# Fitting a nanobody to a stress responsive A/B barrel domain

The starting design is a nanobody that lays its CDR1 loop along a helix of its target, a stress responsive A/B barrel domain from Eubacteriales, while CDR3 reaches between the helices and the sheet. All structures and outcomes here come from computational prediction, so real binding may differ.

Target: MIRHISIFFIKEEMKSKLPELLETLKTCTENVNVTSYMTGTDCMPRPAEKVPGLPEFGDMVQVIDFVDRKEAEQYPTHPAHQKLMQEIGYAVDKVVAIDVEG

Starting nanobody: QVQLVESGGGLVQAGGSLRLSCAASGYTINVYVMGWYRQAPGKERELVAGIDPDGGSTYYADSVKGRFTISRDNAKNTVYLQMNSLKPEDTAVYYCAAIDRFMRGYRYWGQGTQVTVSS

Backbone model:
């Protein structure tokens, strides 16, 4: 099993669209063979000012559990993923991610 | 997936110029980092130039800096590589790539166009 975790940082001017962006993220794997799928938005208060040493805080998360390495490696070419990029890419500032074997 | 077709390659004398184009279809390129790579015979494919989705940041390999310019026209779904002051060592197959910002930096490749620089 490969767990993919992506943290999305949304452009400041697009943050009012987070509910719509999350809805798109929730439905993007409906026709994909994944073991489990989780999404969410940052739910804790964060300081507005930057203080040295604070972590970067993302705006929403996608966690995808793939059956194996083959499914994980093939997923970028899946139409569902391509659709997600087209629908939310305009609003995304950056993504940080990790893939772990469990 | 996004489909990419390169054009503009050919034979040119050293010191000359070429302009490569990469036309994208299937999906719009404004969501991708776009790159030009090259591969000479017997060598690994190397990143030559890159440009972020909105054109605000560019990257160039040291070997081409000052001579090559990457640009994009998102409205035409096209990426360009202007190559000036060409040298024989620039001889390679040049590939356009769309680079996935969401999933592992996955690269969607074009078929390549040959550039040959004669001395």
């Amino acid at each position: 099993m490969i767990r993919h975790i992506s943290i999305f940082f949304i452009k400041e001017e697009m943050k009012s669209k987070l509910p719509e962006l999350l809805e798109t993220l929730k439905t993007c794997t409906e026709n994909v063979n994944v073991t489990s799928y989780m999404t969410g938005t940052d739910c804790m208060p964060r300081p507005a000012e930057k203080v040295p040493g604070l972590p970067e805080f993302g705006d929403m998360v996608q966690v995808i559990d793939f059956v194996d390495r083959k499914e994980a490696e093939q997923y970028p070419t899946h139409p569902a993923h391509q659709k997600l990029m087209q629908e939310i890419g305009y609003a995304v500032d950056k993504v940080v991610a990790i893939d772990v074997e469990g | 997936q996004v489909q990419l077709v390169e054009s503009g390659g050919g034979l040119v004398q050293a010191g000359g110029s070429l302009r490569l184009s990469c036309a994208a279809s299937g999906y719009t390129i404004n969501v991708y980092v776009m790159g030009w790579y090259r591969q000479a015979p017997g060598k690994e494919r190397e990143l030559v130039a890159g440009i972020d989705p909105d054109g605000g940041s560019t990257y160039y390999a040291d070997s081409v800096k000052g001579r090559f310019t990457i640009s994009r026209d998102n409205a035409k779904n096209t990426v360009y590589l202007q190559m000036n002051s060409l040298k024989p060592e620039d001889t390679a197959v040049y590939y356009c790539a769309a680079i996935d910002r969401f999933m592992r930096g996955y690269r969607y490749w074009g078929q390549g166009t040959q550039v040959t620089v004669s001395s």

Numbering is sequential along each chain and follows no antibody scheme. Binder Y27, T28, V31 and Y32 face the target stretch from Q82 to G89, and CDR3 makes its contacts between binder D100 and Y108. Each trial changes the best design so far, the parent, and is compared with it.

## The CDR3 edge at target D99

Trial 1. What happens with R104K, which keeps the binder's positive charge?

Result: Predicted affinity is lower. Arginine forms a salt bridge with target D99 and a hydrogen bond to the backbone of target A72. Lysine rests against D99 but makes neither, suggesting that charge alone is insufficient.

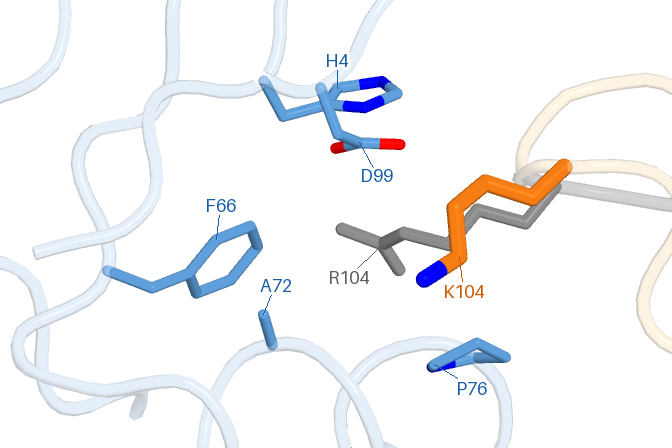
R104K near target A72 and D99, with the old side chain gray, the new one orange and target residues blue. These views use one predicted model apiece and draw its polar contacts as dashes; the description keeps to bonds found in a majority of the models.

Trial 2. And R104P, at the same position?

Result: This is also a poorer predicted binder. Proline only grazes target H4 and D99. Both replacements lose the salt bridge, which probably depends on arginine's reach and broad guanidinium group.

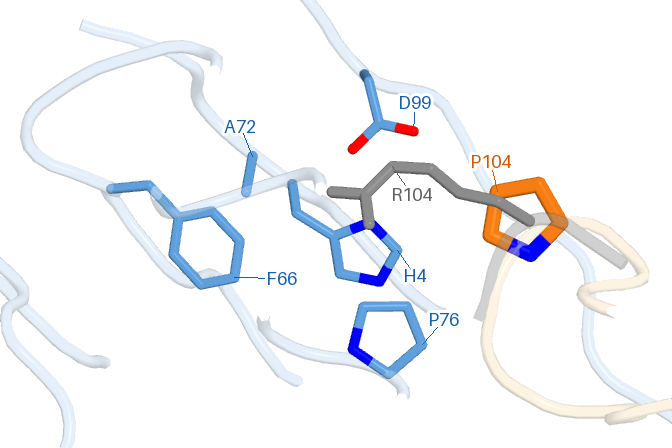
R104P beside target H4, A72 and D99.

## Around target M85

Trial 3. What does V31A do in CDR1?

Result: It is expected to reduce affinity. Valine touches target M85, Q86 and G89, whereas alanine reaches only M85, presumably leaving the helix less well covered.

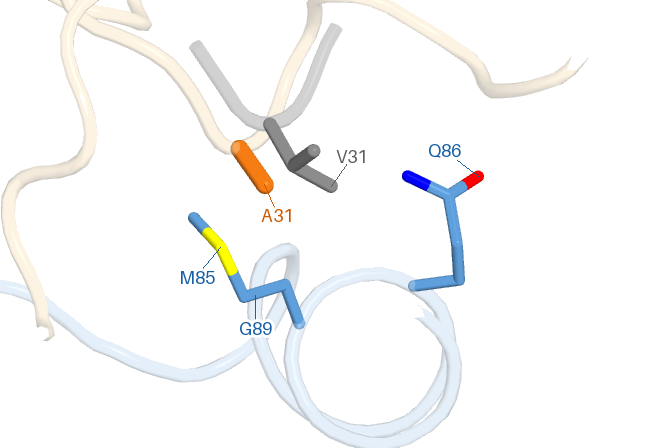
V31A facing target M85, Q86 and G89.

Trial 4. How does D100T fare in CDR3?

Result: The variant is expected to be a weaker binder. Aspartate hydrogen-bonds to target H81 and lies against M85. Threonine loses that bond and merely brushes M85, while binder R104 lets go of the target A72 backbone.

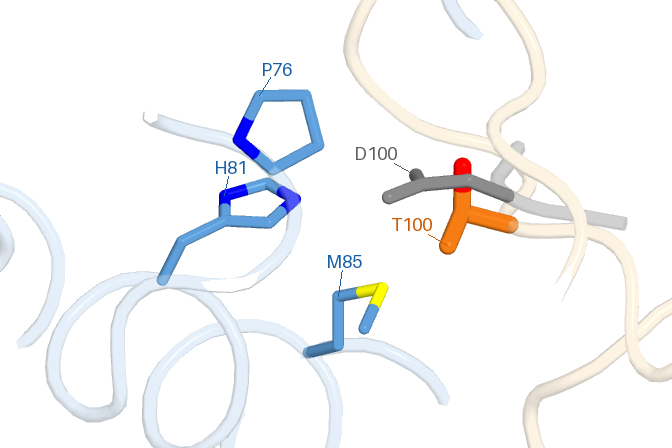
D100T with target P76, H81 and M85.

Trial 5. What follows from F102A?

Result: Predicted affinity is far lower. Phenylalanine fills a largely hydrophobic pocket lined by target F8, H81, L84, M85, I88, V92 and V95. Alanine retains only M85 and V95, and binder Y32 and D100 lose their contact with M85. An underfilled pocket is the likely cost.

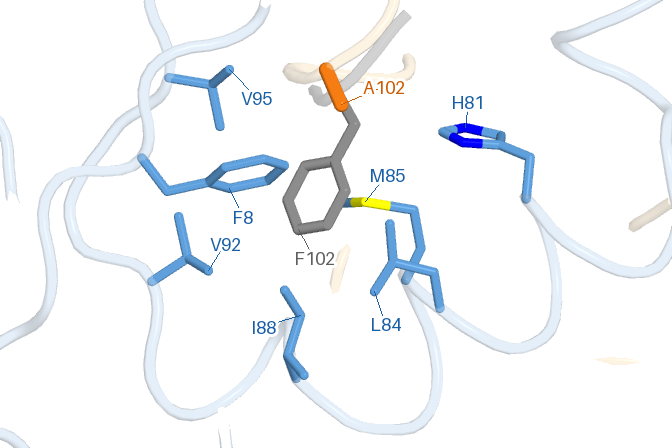
F102A among target F8, M85, I88 and V95.

Trial 6. What about Y32V, back in CDR1?

Result: It is predicted to impair binding severely. Tyrosine offers a hydrogen bond to target Q82 and a ring against M85. Valine has neither hydroxyl nor ring, but the variant cannot be placed reliably, so its contacts are unknown.

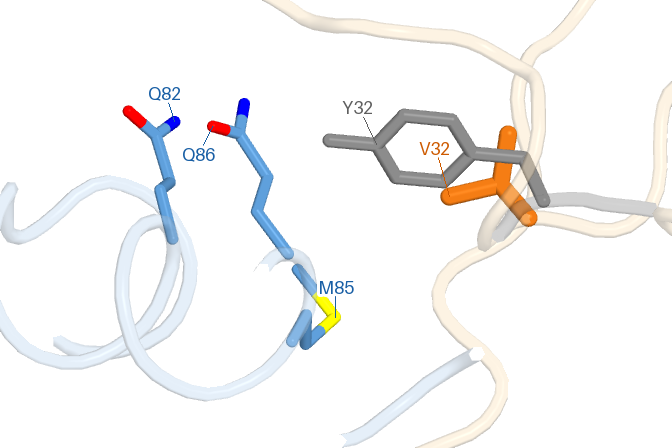
Y32V near target Q82, M85 and Q86.

Trial 7. How do the loops respond to Y27N/V31F/D100M/F102L?

Result: This is a much poorer predicted binder. The changes affect the parent's contacts with the helix, its bond to target H81 and its pocket residue. With no dependable model of the complex, no single change can be blamed.

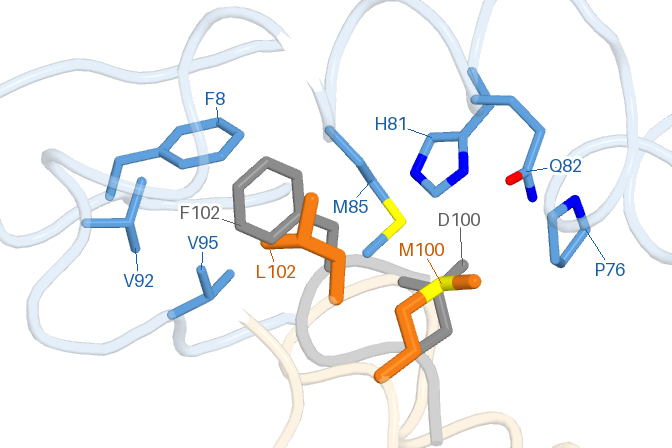
D100M/F102L with target F8, H81, M85 and V95.

## CDR1 along target Q82 and Q86

Trial 8. What is the effect of T28K?

Result: It is expected to enhance affinity, and this design becomes the parent. Threonine's side-chain hydrogen bond to target Q86 disappears, the backbone bond remains, and binder Y108 now leans on target P76. These contacts do not clearly explain the gain.

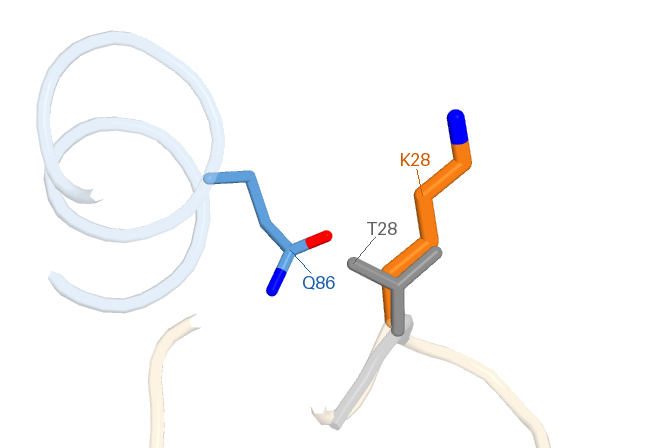
T28K beside target Q86.

Trial 9. Next door, what does Y27S do?

Result: Predicted affinity is much lower. The tyrosine lies across target Q82 and Q86, which serine scarcely reaches. A broad side chain seems necessary to cover these glutamines.

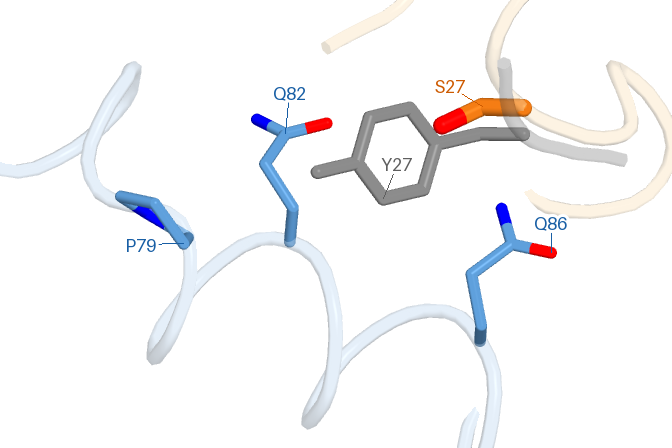
Y27S with target P79, Q82 and Q86.

Trial 10. What comes of Y27F/K28G/D100A/F102G?

Result: The variant is expected to be a far weaker binder. Its position on the target is uncertain. Removing the side chains that fill the pocket and bond to target H81 plausibly matters, as may the flexibility of glycine, but the effects cannot be separated.

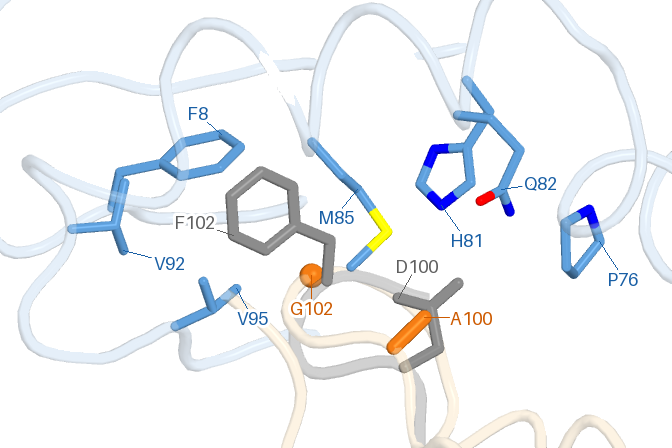
D100A/F102G overlaid on the parent's pose, with target F8, H81 and M85.

Trial 11. How does Y32L compare with the parent?

Result: It is expected to reduce affinity sharply. As with valine, no trustworthy arrangement emerges. Hydrophobicity alone apparently cannot replace tyrosine's pairing of a bond to target Q82 with contact at M85.

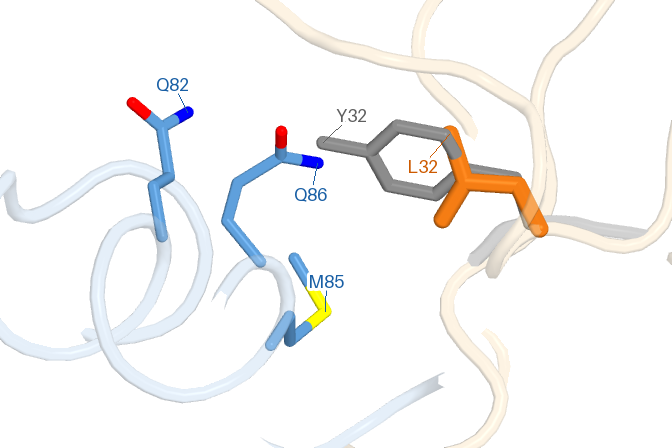
Y32L facing target Q82, M85 and Q86.

## The cleft between sheet and helices, and its rim

Trial 12. What does M103W do in CDR3?

Result: It is predicted to improve binding and is carried forward. Tryptophan keeps methionine's contacts with target H4, Y75 and P76, and trades H81 for F66. Its large ring probably suits these aromatic surroundings. The gain comes despite losses elsewhere, including binder R104's bond to target A72.

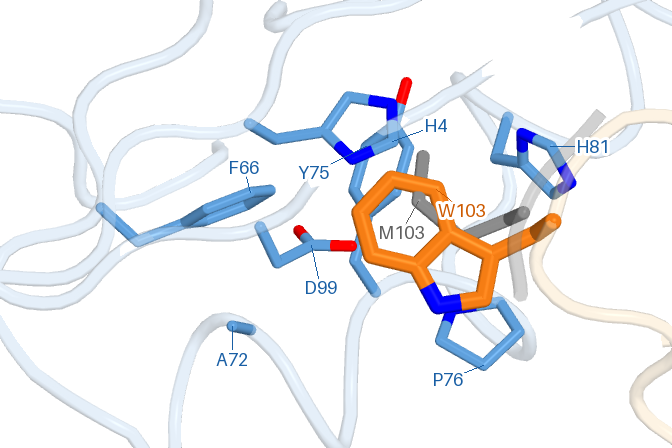
M103W among target H4, F66, Y75 and P76.

Trial 13. What happens with D100H?

Result: This is a far poorer predicted binder. Histidine still bonds to target H81 and touches M85. However, binder F102 loses target L84 and I88, and binder Y108 loses its bond to target Q82. The bulkier ring may preserve its own contacts while displacing its neighbours.

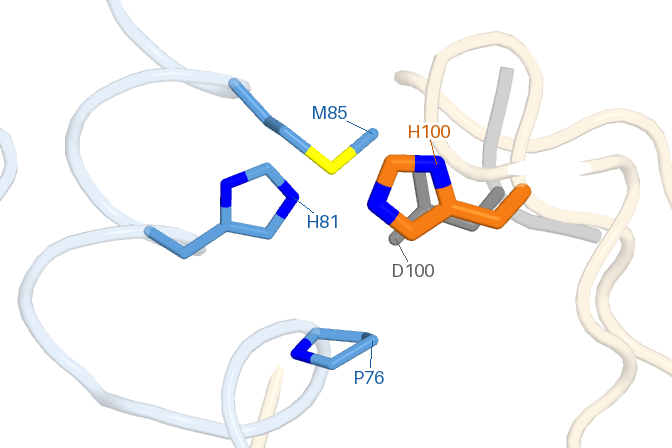
D100H beside target P76, H81 and M85.

Trial 14. How does Y27H/N30S/V31P/F102I fare?

Result: Predicted affinity is higher, and the whole set passes into the parent. Binder H27 covers target Q82 and Q86 as tyrosine does, while position 30 still makes no lasting contact. Proline keeps target M85 and meets G89 in place of Q86. Isoleucine touches less of the pocket than phenylalanine, settling against target F8, H81, M85 and I88. Binder Q1 also gains contact with target Q82. No individual change can take the credit.

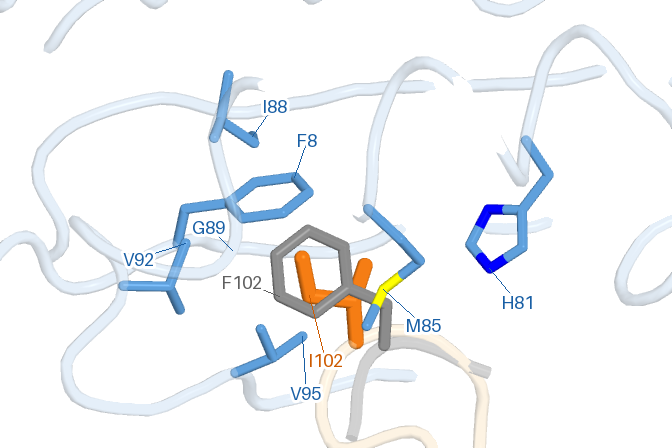
F102I with target F8, H81, M85 and I88.

Trial 15. What does a swap of isomers, I102L, do?

Result: Predicted affinity is about the same, so isoleucine stays. Leucine keeps target F8, M85 and I88 and exchanges H81 for V92, while binder R101 adds a bond to the target G89 backbone. The pocket appears to accept either branching pattern.

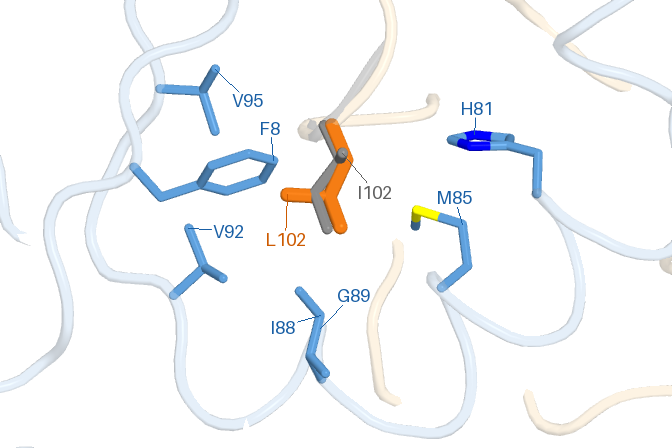
I102L among target F8, H81, M85, I88 and V92.

Trial 16. What does the reversal W103M do in this parent?

Result: It is expected to reduce affinity. Methionine loses target F66 while keeping tryptophan's other partners, and binder R104 regains its bond to target A72. Together with trial 12, this suggests that filling the space by F66 outweighs that bond.

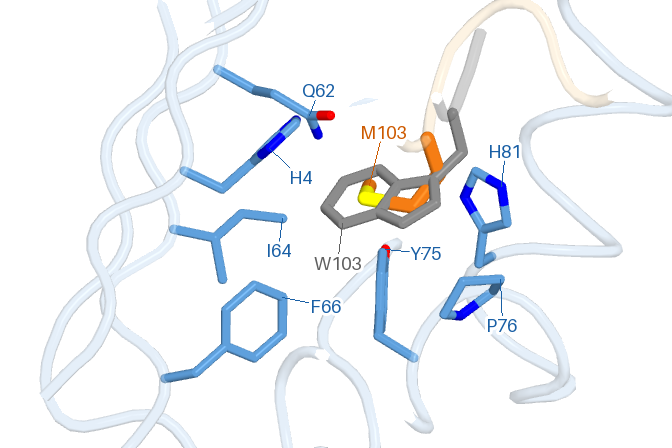
W103M near target H4, F66, Y75 and H81.

## CDR1 near target G89

Trial 17. What follows from P31R?

Result: The variant is expected to be a much weaker binder. Arginine keeps proline's contacts with target M85 and G89, reaches Q86 and Y90, and bonds to the Q86 backbone. Yet binder Y32 loses its bond to target Q82, so accommodating the long side chain may unsettle CDR1.

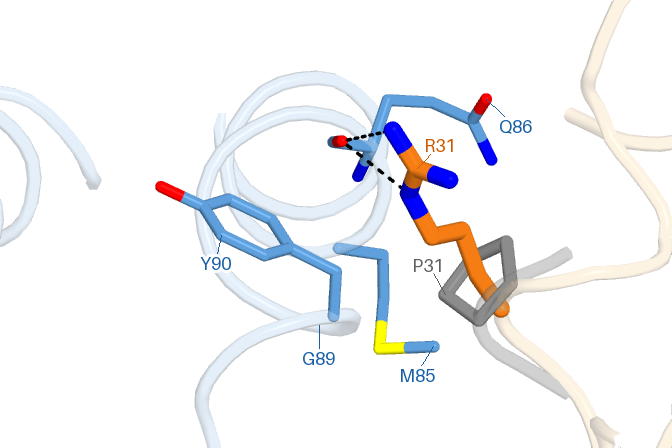
P31R with target M85, Q86, G89 and Y90.

Trial 18. And the uncharged P31Q?

Result: It is predicted to impair binding, so proline stays. Glutamine bonds to the target Q86 backbone and keeps G89, but gives up M85. Binder K28 and Y32 lose their bonds to target Q86 and Q82, respectively, again suggesting a disturbed loop.

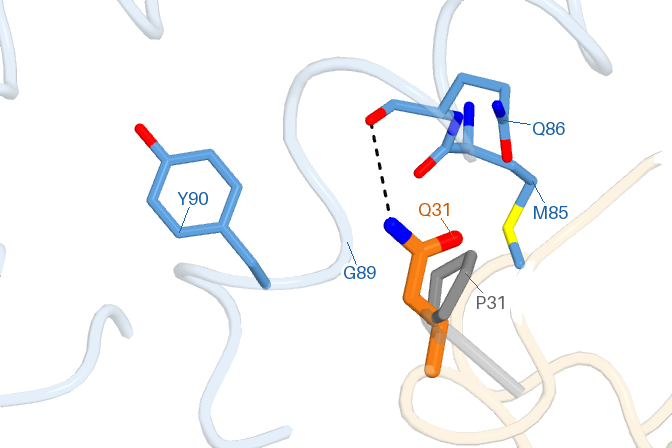
P31Q beside target M85, Q86, G89 and Y90.

## The whole interface

The best design comes from trial 14 and carries Y27H/T28K/N30S/V31P/F102I/M103W. It is a far better predicted binder than the starting nanobody, and its interface is modelled with confidence.

Final nanobody: QVQLVESGGGLVQAGGSLRLSCAASGHKISPYVMGWYRQAPGKERELVAGIDPDGGSTYYADSVKGRFTISRDNAKNTVYLQMNSLKPEDTAVYYCAAIDRIWRGYRYWGQGTQVTVSS

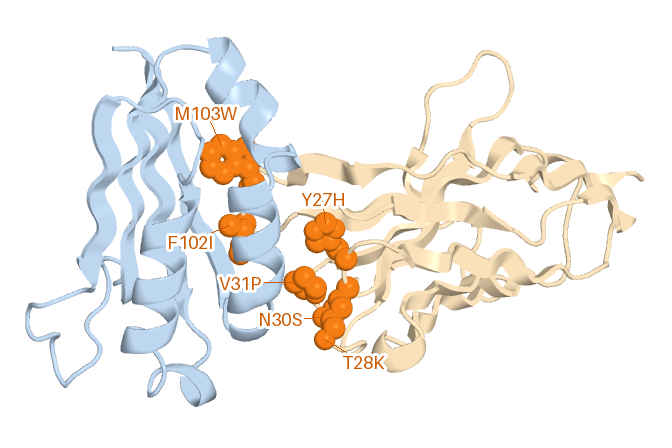
The final complex, with the target pale blue, the binder pale orange and side chains that differ from the start as orange spheres.

In CDR3, the predictions favor a substantial hydrophobic side chain at binder position 102, with isoleucine and leucine about equal, and tryptophan at 103 reaching target F66. On either side, they prefer aspartate at 100 for target H81 and arginine at 104 for target D99.

In CDR1, they favor a ring at binder position 27 across target Q82 and Q86, lysine over threonine at 28, and tyrosine at 32. Position 31 appears to suit a compact nonpolar residue larger than alanine, such as valine or proline.

The changes to avoid are those that shrink binder positions 27 or 102 to very small residues, put an aliphatic side chain at 32, or break the salt bridge at 104. Long polar residues at 31 and histidine at 100 also lower predicted affinity: each makes a new contact of its own while its neighbours lose theirs.